# Substitutions in a minibinder against guanylate kinase

The target is guanylate kinase from Corynebacterium diphtheriae.

Target sequence: MSGDNPVGRLVVLAGPSAVGKSTVVHRLREEIEDLYFSVSMTTRAPRPGERDGVDYFFVSPEEFQSKIDAGEMLEWADIHGGLQRSGTPAGPVEAALLAGRPVLVEVDLVGARNVASLKPESETVFLAPPSWEVLVERLTGRGTEPEDVITRRLETAKNELTAQHEFKHVVVNEDVEKAVSDIKEILVGRR

Starting binder sequence: RRWERDELLERMEDMEEIFDEMLYRRLAKAKDDEERRRLYEEYEEVMSPEMARMWEELRRVERQ

Backbone model:
């Protein structure tokens, strides 16, 4: 089985809020027919319209902890001070790679570090804005948030940008078509 | 249309992040774990219908 297919590539995608990750991911899923986009596991309840196994794997806190204890998570985090947990189950990712499928995992900075540590062969990609000023305009351009919310979002984004040097690839999202093309090359291009 | 869909995807992500930050503000002022749990439940009661409306709009746009 695995001997007939080359192992797929794992791309770990991170980037700050408002950089356009959702658009880029959606375009990649349209353009790469056999792409496995990793479905996150969460302990929150599904919201109306969300489907188990499609949008998230919705599990109990006990089931989540069991996956952690068994070493079956690539990365995970406590959310809202531990009221919620989220992470990337390893099994589906590994199965897709063994089947020769390109795999895309979208995570935050800490998640990307954790996956890179466990899977040093992974291709880590940071999606960067054209400049700090462009990102600030996108985060604040709506003008309706409380000032402390804006400040905290900006601080988080700034911290994430300082970490882009940790990634094997930095893709600047100035032209979304170009950014999608660059990441597609990493996922499925010749080596 | 791709542009309309792309804009909606970004708005949905942005809205979720803003709600999360608003919850963070309230949790920082909570007196104990029982209040934190109550605040989280209230947040989900507001968040769920807002996200559901955005999902419905996304599906409408994708069908066109």
């Amino acid at each position: 089985m695995s001997g007939d297919n080359p192992v797929g590539r794992l791309v770990v995608l991170a980037g700050p809020s408002a950089v356009g990750k959702s658009t880029v991911v959606h375009r990649l899923r349209e353009e790469i027919e056999d792409l496995y986009f990793s479905v996150s596991m969460t302990t929150r309840a599904p919201r109306p319209g969300e489907r188990d196994g499609v949008d998230y794997f919705f599990v109990s806190p006990e089931e989540f902890q069991s996956k952690i204890d068994a070493g079956e998570m690539l990365e995970w985090a406590d959310i809202h001070g531990g009221l919620q947990r989220s992470g990337t189950p390893a099994g589906p990712v590994e199965a897709a790679l063994l089947a020769g499928r390109p795999v895309l995992v979208e995570v935050d900075l800490v998640g990307a570090r954790n996956v890179a540590s466990l899977k040093p062969e992974s291709e880590t990609v940071f999606l960067a804005p054209p400049s700090w000023e462009v990102l600030v305009e996108r985060l604040t351009g709506r003008g309706t948030e409380p000032e402390d919310v804006i400040t905290r979002r900006l601080e988080t984004a700034k911290n994430e940008l300082t970490a882009q040097h940790e990634f094997k690839h930095v893709v600047v999202n100035e032209d979304v078509e170009k950014a999608v093309s660059d990441i597609k090359e990493i996922l499925v291009g010749r080596r | 249309r791709r542009w309309e869909r792309d804009e909606l995807l970004e708005r949905m992500e942005d809205m979720e992040e803003i709600f999360d930050e608003m919850l963070y503000r309230r949790l920082a002022k909570a007196k104990d774990d029982e209040e934190r749990r109550r605040l989280y439940e209230e947040y989900e009661e507001v968040m769920s219908p807002e996200m559901a409306r955005m999902w419905e709009e996304l599906r409408r746009v994708e069908r066109q």

All structures and outcomes below are computed predictions, and none has been checked at the bench.

## 1. Arg25Leu

Arg25Leu comes out ahead of the starting design in the prediction and is carried forward. On the binder's first helix, Arg25 forms a salt bridge with target Asp148 and rests against Pro146 and Val149. Leucine gives up the bridge and Pro146 but lies against Asp148, Val149 and Arg152. A compact, neutral side chain may suit this spot beside the target's positive Arg152.

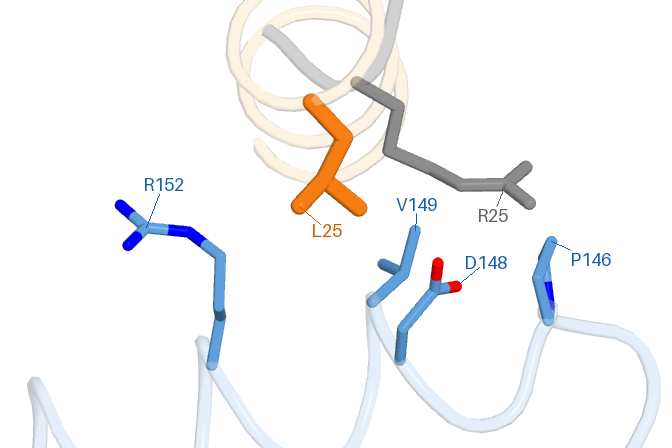
Arg25Leu, with the old side chain gray, the new one orange, and target Pro146, Asp148, Val149 and Arg152 blue. Dashes in these pictures mark polar contacts in a single prediction; the description keeps to bonds found in a majority of the models.

## 2. Tyr40Ile

Tyr40Ile, on the second helix, scores below the best design so far and is dropped. Both side chains touch target His80 and Leu83, but only tyrosine hydrogen-bonds to Gln84. Its reach and hydroxyl probably offer something that a shorter hydrocarbon cannot.

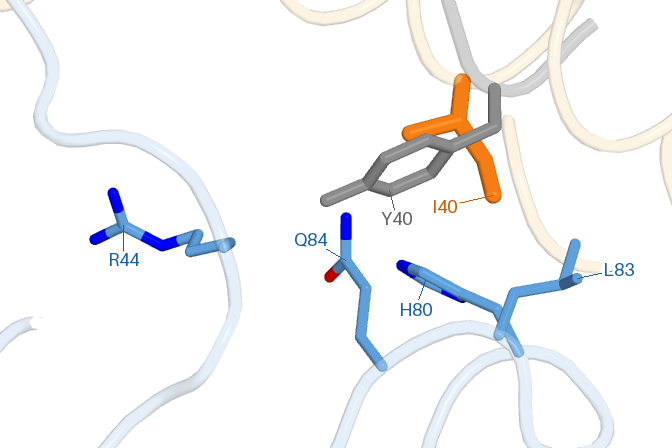
Tyr40Ile beside target His80, Leu83 and Gln84.

## 3. Asp6Glu + Glu17Asp + Glu21Val + Tyr24Asp

This candidate is a better predicted binder and becomes the best design so far. Binder Glu6 keeps the salt bridge to target Arg27, and binder Asp17 keeps the bonds to target Ser17 and Arg153. Val21 loses a bridge to target Arg152 but stays nestled against Val149, Arg152 and Arg153, whose arginine stems offer nonpolar surface. Position 24 trades contact with target Arg152 for a hydrogen bond to His80. No single substitution can take the credit.

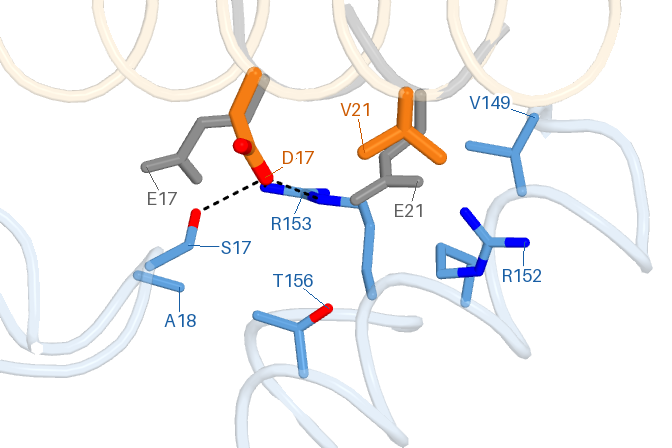
Glu21Val and Glu17Asp with target Ser17, Val149, Arg152 and Arg153.

## 4. Arg5Glu + Glu13Ala + Glu16Leu + Ser48Asn

These four score about level with the best design so far, which stays unchanged. Ala13 loses polar bonds to target Lys21 and Ser22, Leu16 loses the bridge to target Arg47, and Glu5 turns attraction to target Glu30 into a like-charge pairing. In exchange, Asn48 meets target Pro48, and position 13 no longer puts an acid near target Glu106. The effects may cancel, or the lost bonds may matter little.

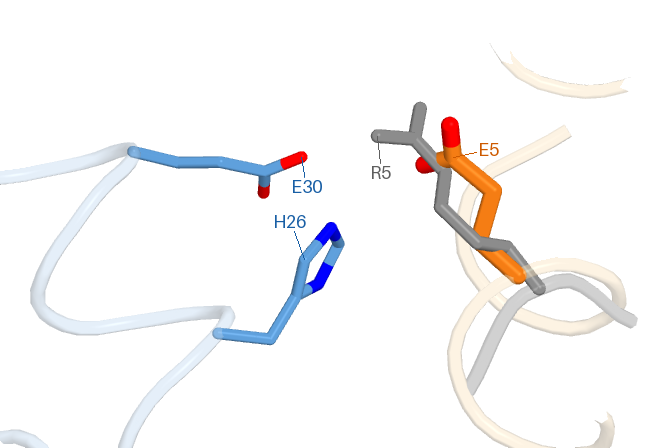
Arg5Glu near target His26 and Glu30.

## 5. Glu13Thr + Tyr40Asp + Met47His + Ala52Glu

The combination comes out behind in the prediction and is discarded. Thr13 still bonds to target Ser22 but cannot bridge to Lys21, and Asp40 keeps target Leu83 and Gln84 but loses His80. Target Arg47 loses its interactions with binder positions 16, 43 and 47, while binder Glu52 stays on target Pro48. Several losses could share the blame.

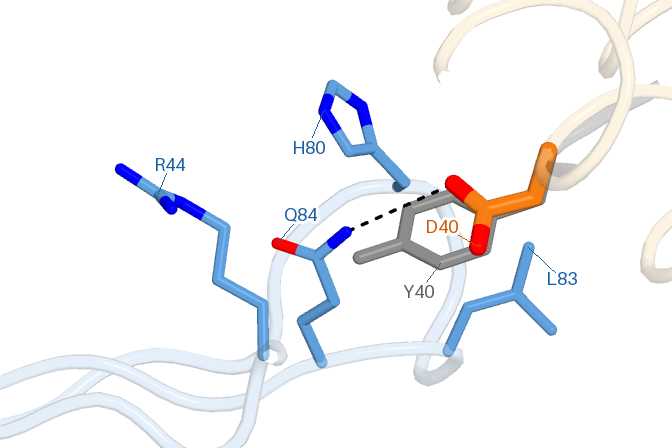
Tyr40Asp with target His80, Leu83 and Gln84.

## 6. Glu10Ile + Glu16His + Val21Phe + Met51Leu

This set scores far below the best design so far and is dropped. Binder Glu10 sits against target Gly20 and hydrogen-bonds to Thr23, including its backbone; isoleucine only grazes that site. His16 swaps the salt bridge to target Arg47 for a hydrogen bond, and Leu51 stays against the same arginine. The bulkier Phe21 leaves target Val149 and reaches Thr156. Losing Glu10's bonds is a plausible cause, though it is not isolated.

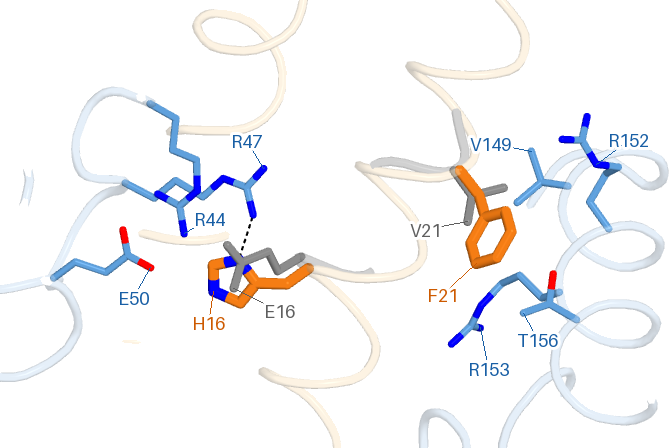
Val21Phe and Glu16His among target Arg47, Val149, Arg152, Arg153 and Thr156.

## 7. Leu9Ile + Glu10Asp + Asp14Phe + Tyr40Phe

The result is a poorer predicted binder, so nothing is kept. The shorter Asp10 still bonds to target Thr23 but misses its backbone and Gly20. Phe14 lies against target Arg142 and Arg153, where aspartate forms salt bridges, and Phe40 lacks the hydroxyl that bonds to target Gln84. Ile9 retains target His26 and adds Ser22. Nonpolar contact apparently fails to repay the lost polar bonds.

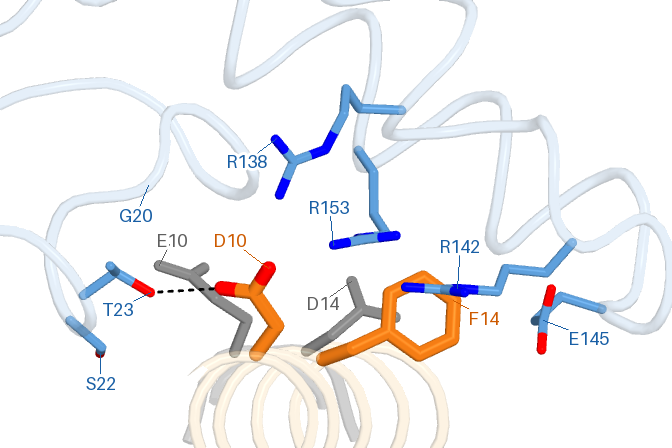
Asp14Phe and Glu10Asp with target Gly20, Thr23, Arg142 and Arg153.

## 8. Glu6Tyr + Glu10Gly + Asp14Tyr + Leu23Ser

This candidate falls far behind in the prediction and is set aside. The new tyrosines hydrogen-bond to target Arg27 and Glu145, but the salt bridges from positions 6 and 14 to the target's arginines disappear. Gly10 has no side chain to reach target Thr23, and Ser23 scarcely meets target His80. Glycine may also destabilize the first helix.

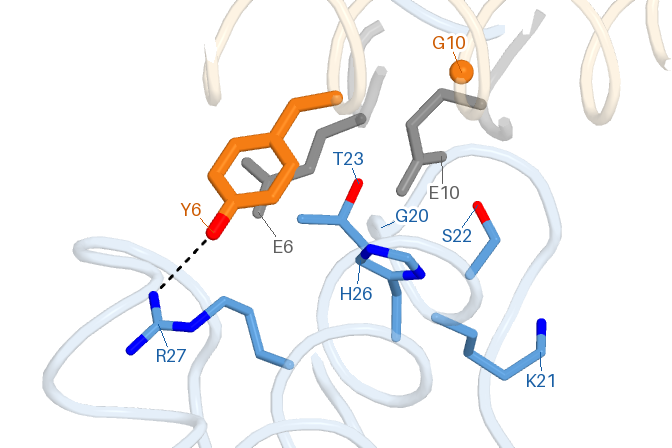
Glu6Tyr and Glu10Gly beside target Ser22, Thr23 and Arg27.

## 9. Met47Val

Met47Val leaves the score about unchanged and is not adopted. The binder's methionine leans on target Arg47, whereas valine only brushes it, and binder Tyr43 loses its bond to that arginine. These contacts seem dispensable, although a new bridge from binder Glu16 to target Arg44 may compensate.

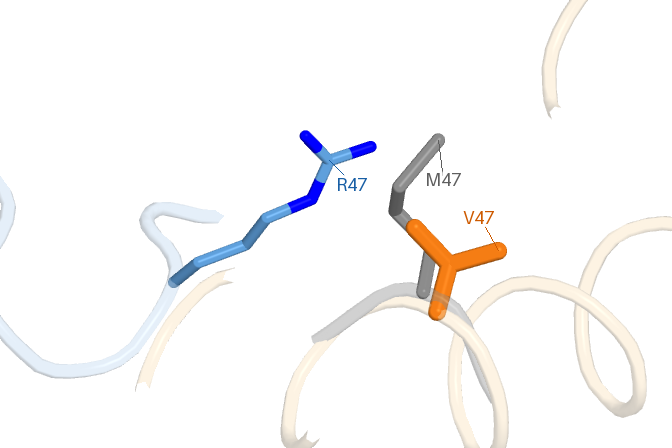
Binder Met47Val next to target Arg47.

## 10. Glu10Gln + Asp17Glu + Ile18Thr + Arg59Met

Together these are inferior by the score and are dropped. Gln10 keeps a hydrogen bond to target Thr23 but loses its backbone and Gly20, suggesting that length without charge is insufficient. Glu17 preserves the bonds to target Ser17 and Arg153, and Thr18 adds hydrogen bonds to target Glu145 and Arg153. Met59 loses a bond to the backbone of target Gly49, another possible cost.

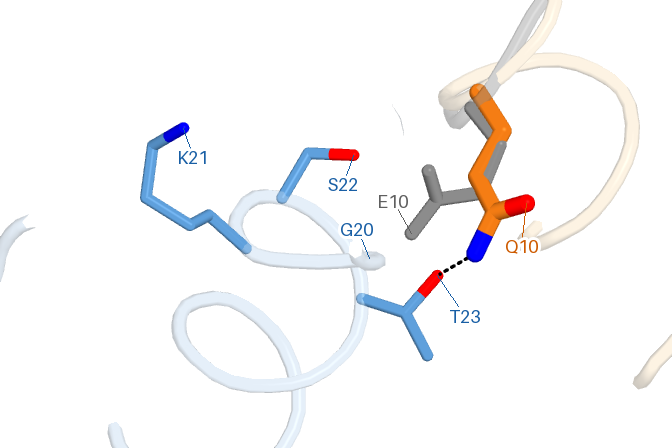
Glu10Gln at target Gly20, Lys21, Ser22 and Thr23.

## 11. Glu13Asn + Val21Asn + Leu25Phe + Ala52Val

This candidate scores below the best design so far and is not kept. Binder positions 21 and 25 both lose target Val149, perhaps because asparagine is too polar and phenylalanine too bulky for that patch. Asn13 also gives up the bridge to target Lys21, while Val52 remains against target Pro48.

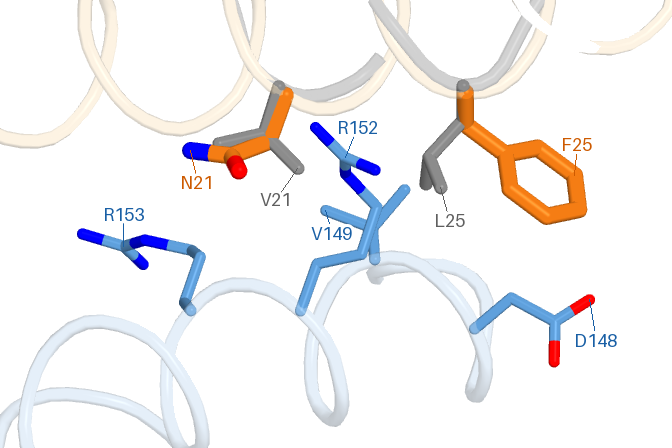
Val21Asn and Leu25Phe with target Asp148, Val149, Arg152 and Arg153.

## 12. Ile18Val + Ser48Asn + Met51Trp + Trp55Val

Superior by the score, this becomes the best design so far. Trp51 covers target Arg47 and Pro48, where methionine meets only the arginine, and Asn48 sits more firmly on that proline than serine does. Val18 keeps target Glu145 and Arg153, and position 55 remains marginal. Fuller coverage of the proline's loop may explain the gain, though Ser48Asn also appears in candidate 4, which merely ties.

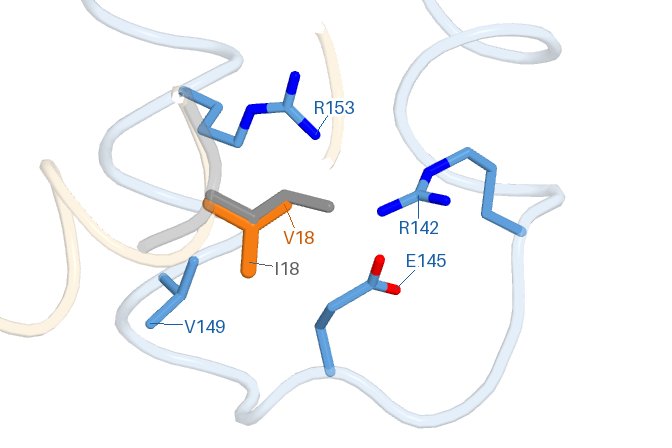
Ile18Val near target Glu145 and Arg153.

## 13. Glu10Thr + Glu16Tyr + Tyr40Asp + Val55Tyr

This is a much poorer predicted binder and is discarded. Thr10 bonds to target Thr23 but loses its backbone, Gly20 and Ser22. Tyr16 forfeits the bridge to target Arg47, and Asp40 loses target Gln84. Both new tyrosines reach target Glu50, which evidently does not make up the difference.

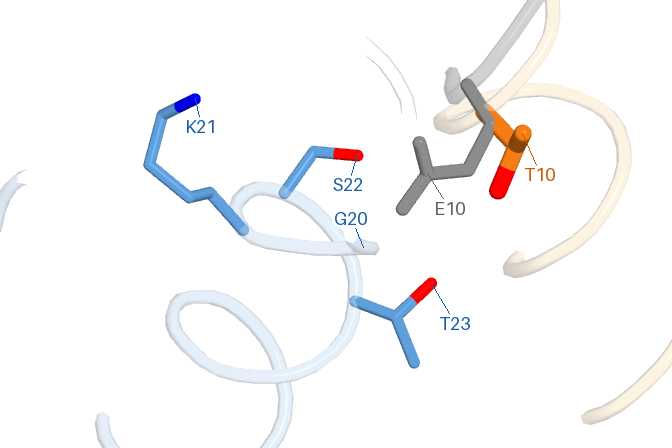
Glu10Thr with target Gly20, Ser22 and Thr23.

## 14. Arg5Pro + Glu6Pro + Glu16Asp + Val18Ile

The prediction puts this set far behind, and it is dropped. Pro5 hardly reaches target His26, and Pro6 cannot bridge to target Arg27. Asp16 retains the bridge to target Arg47, and Ile18 has the same partners as valine. The consecutive prolines are the likeliest cause, since they lack the backbone NH that helical hydrogen bonding uses.

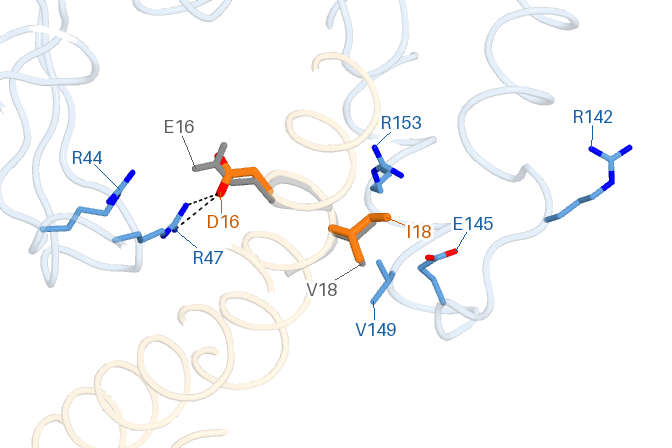
Val18Ile and Glu16Asp with target Arg47, Glu145 and Arg153.

## 15. Glu10Tyr + Asp14Trp + Asp24Thr + Trp51Asp

These substitutions score far below the best design so far and are rejected. The binder cannot be placed reliably, so there are no new contacts to explain the result. The replaced residues engage target Thr23, Arg142, Arg153, His80 and Pro48, so several anchors may be lost at once.

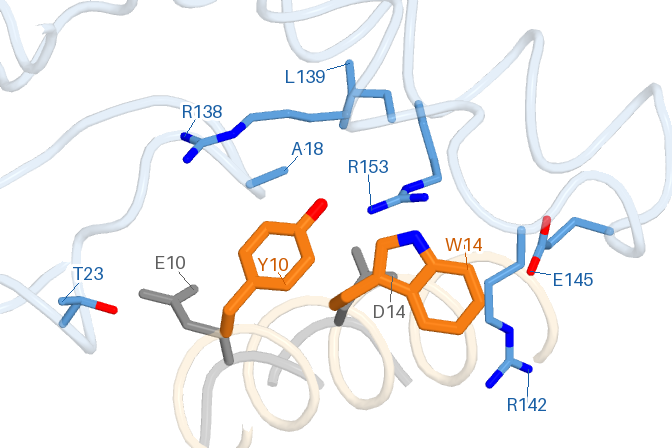
Glu10Tyr and Asp14Trp with target Thr23, Arg142 and Arg153.

## 16. Arg2Lys

Arg2Lys comes out about even and is not adopted. The binder's arginine lies against the similarly charged target Arg27, while lysine instead bridges to target Glu30. That looks favorable, but a salt bridge at a helix's often flexible end may be worth little.

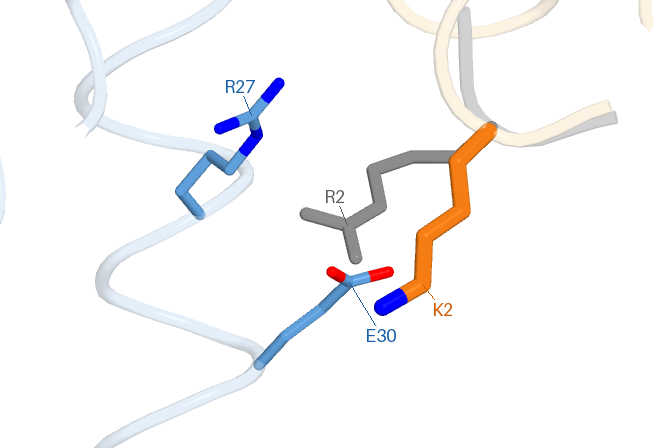
Arg2Lys beside target Arg27 and Glu30.

## The final design and what the target wants

Candidate 12 is the overall best, far ahead of the start and with a confidently predicted interface. It carries Asp6Glu + Glu17Asp + Ile18Val + Glu21Val + Tyr24Asp + Arg25Leu + Ser48Asn + Met51Trp + Trp55Val.

Final binder sequence: RRWEREELLERMEDMEDVFDVMLDLRLAKAKDDEERRRLYEEYEEVMNPEWARMVEELRRVERQ

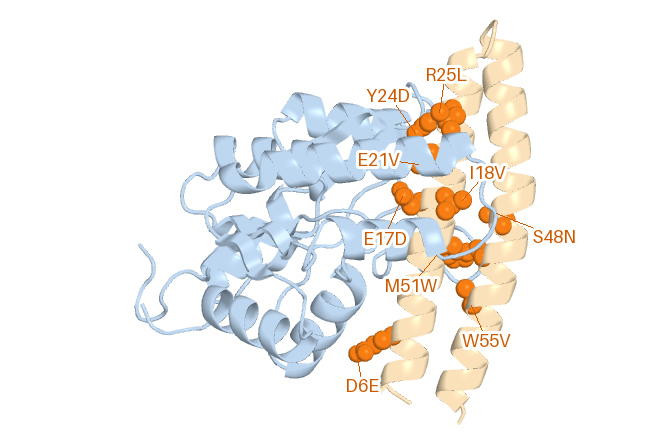
The final complex, with the target pale blue, the binder pale orange and side chains changed from the start as orange spheres.

The predictions favor acids along the binder's first helix: Glu10 at target Gly20, Ser22 and Thr23, Asp14 and Asp17 at target Arg153, and Glu6 at target Arg27. Every candidate replacing Glu10 falls behind, although each has other substitutions too. Further along, they favor modest aliphatic side chains, Val21 and Leu25, around target Val149, with binder Asp24 bonding to target His80.

On the second helix, they favor Tyr40 against target Leu83 and Gln84, and possibly a broad ring such as Trp51 over target Arg47 and Pro48. Of all these preferences, only Leu25 and Tyr40 rest on single substitutions. Binder positions 2 and 47 tolerate the conservative changes tried.

The predictions argue against prolines in the first helix, aromatics replacing the acids at 10 and 14, phenylalanine at 21 or 25, and shorter side chains at 40.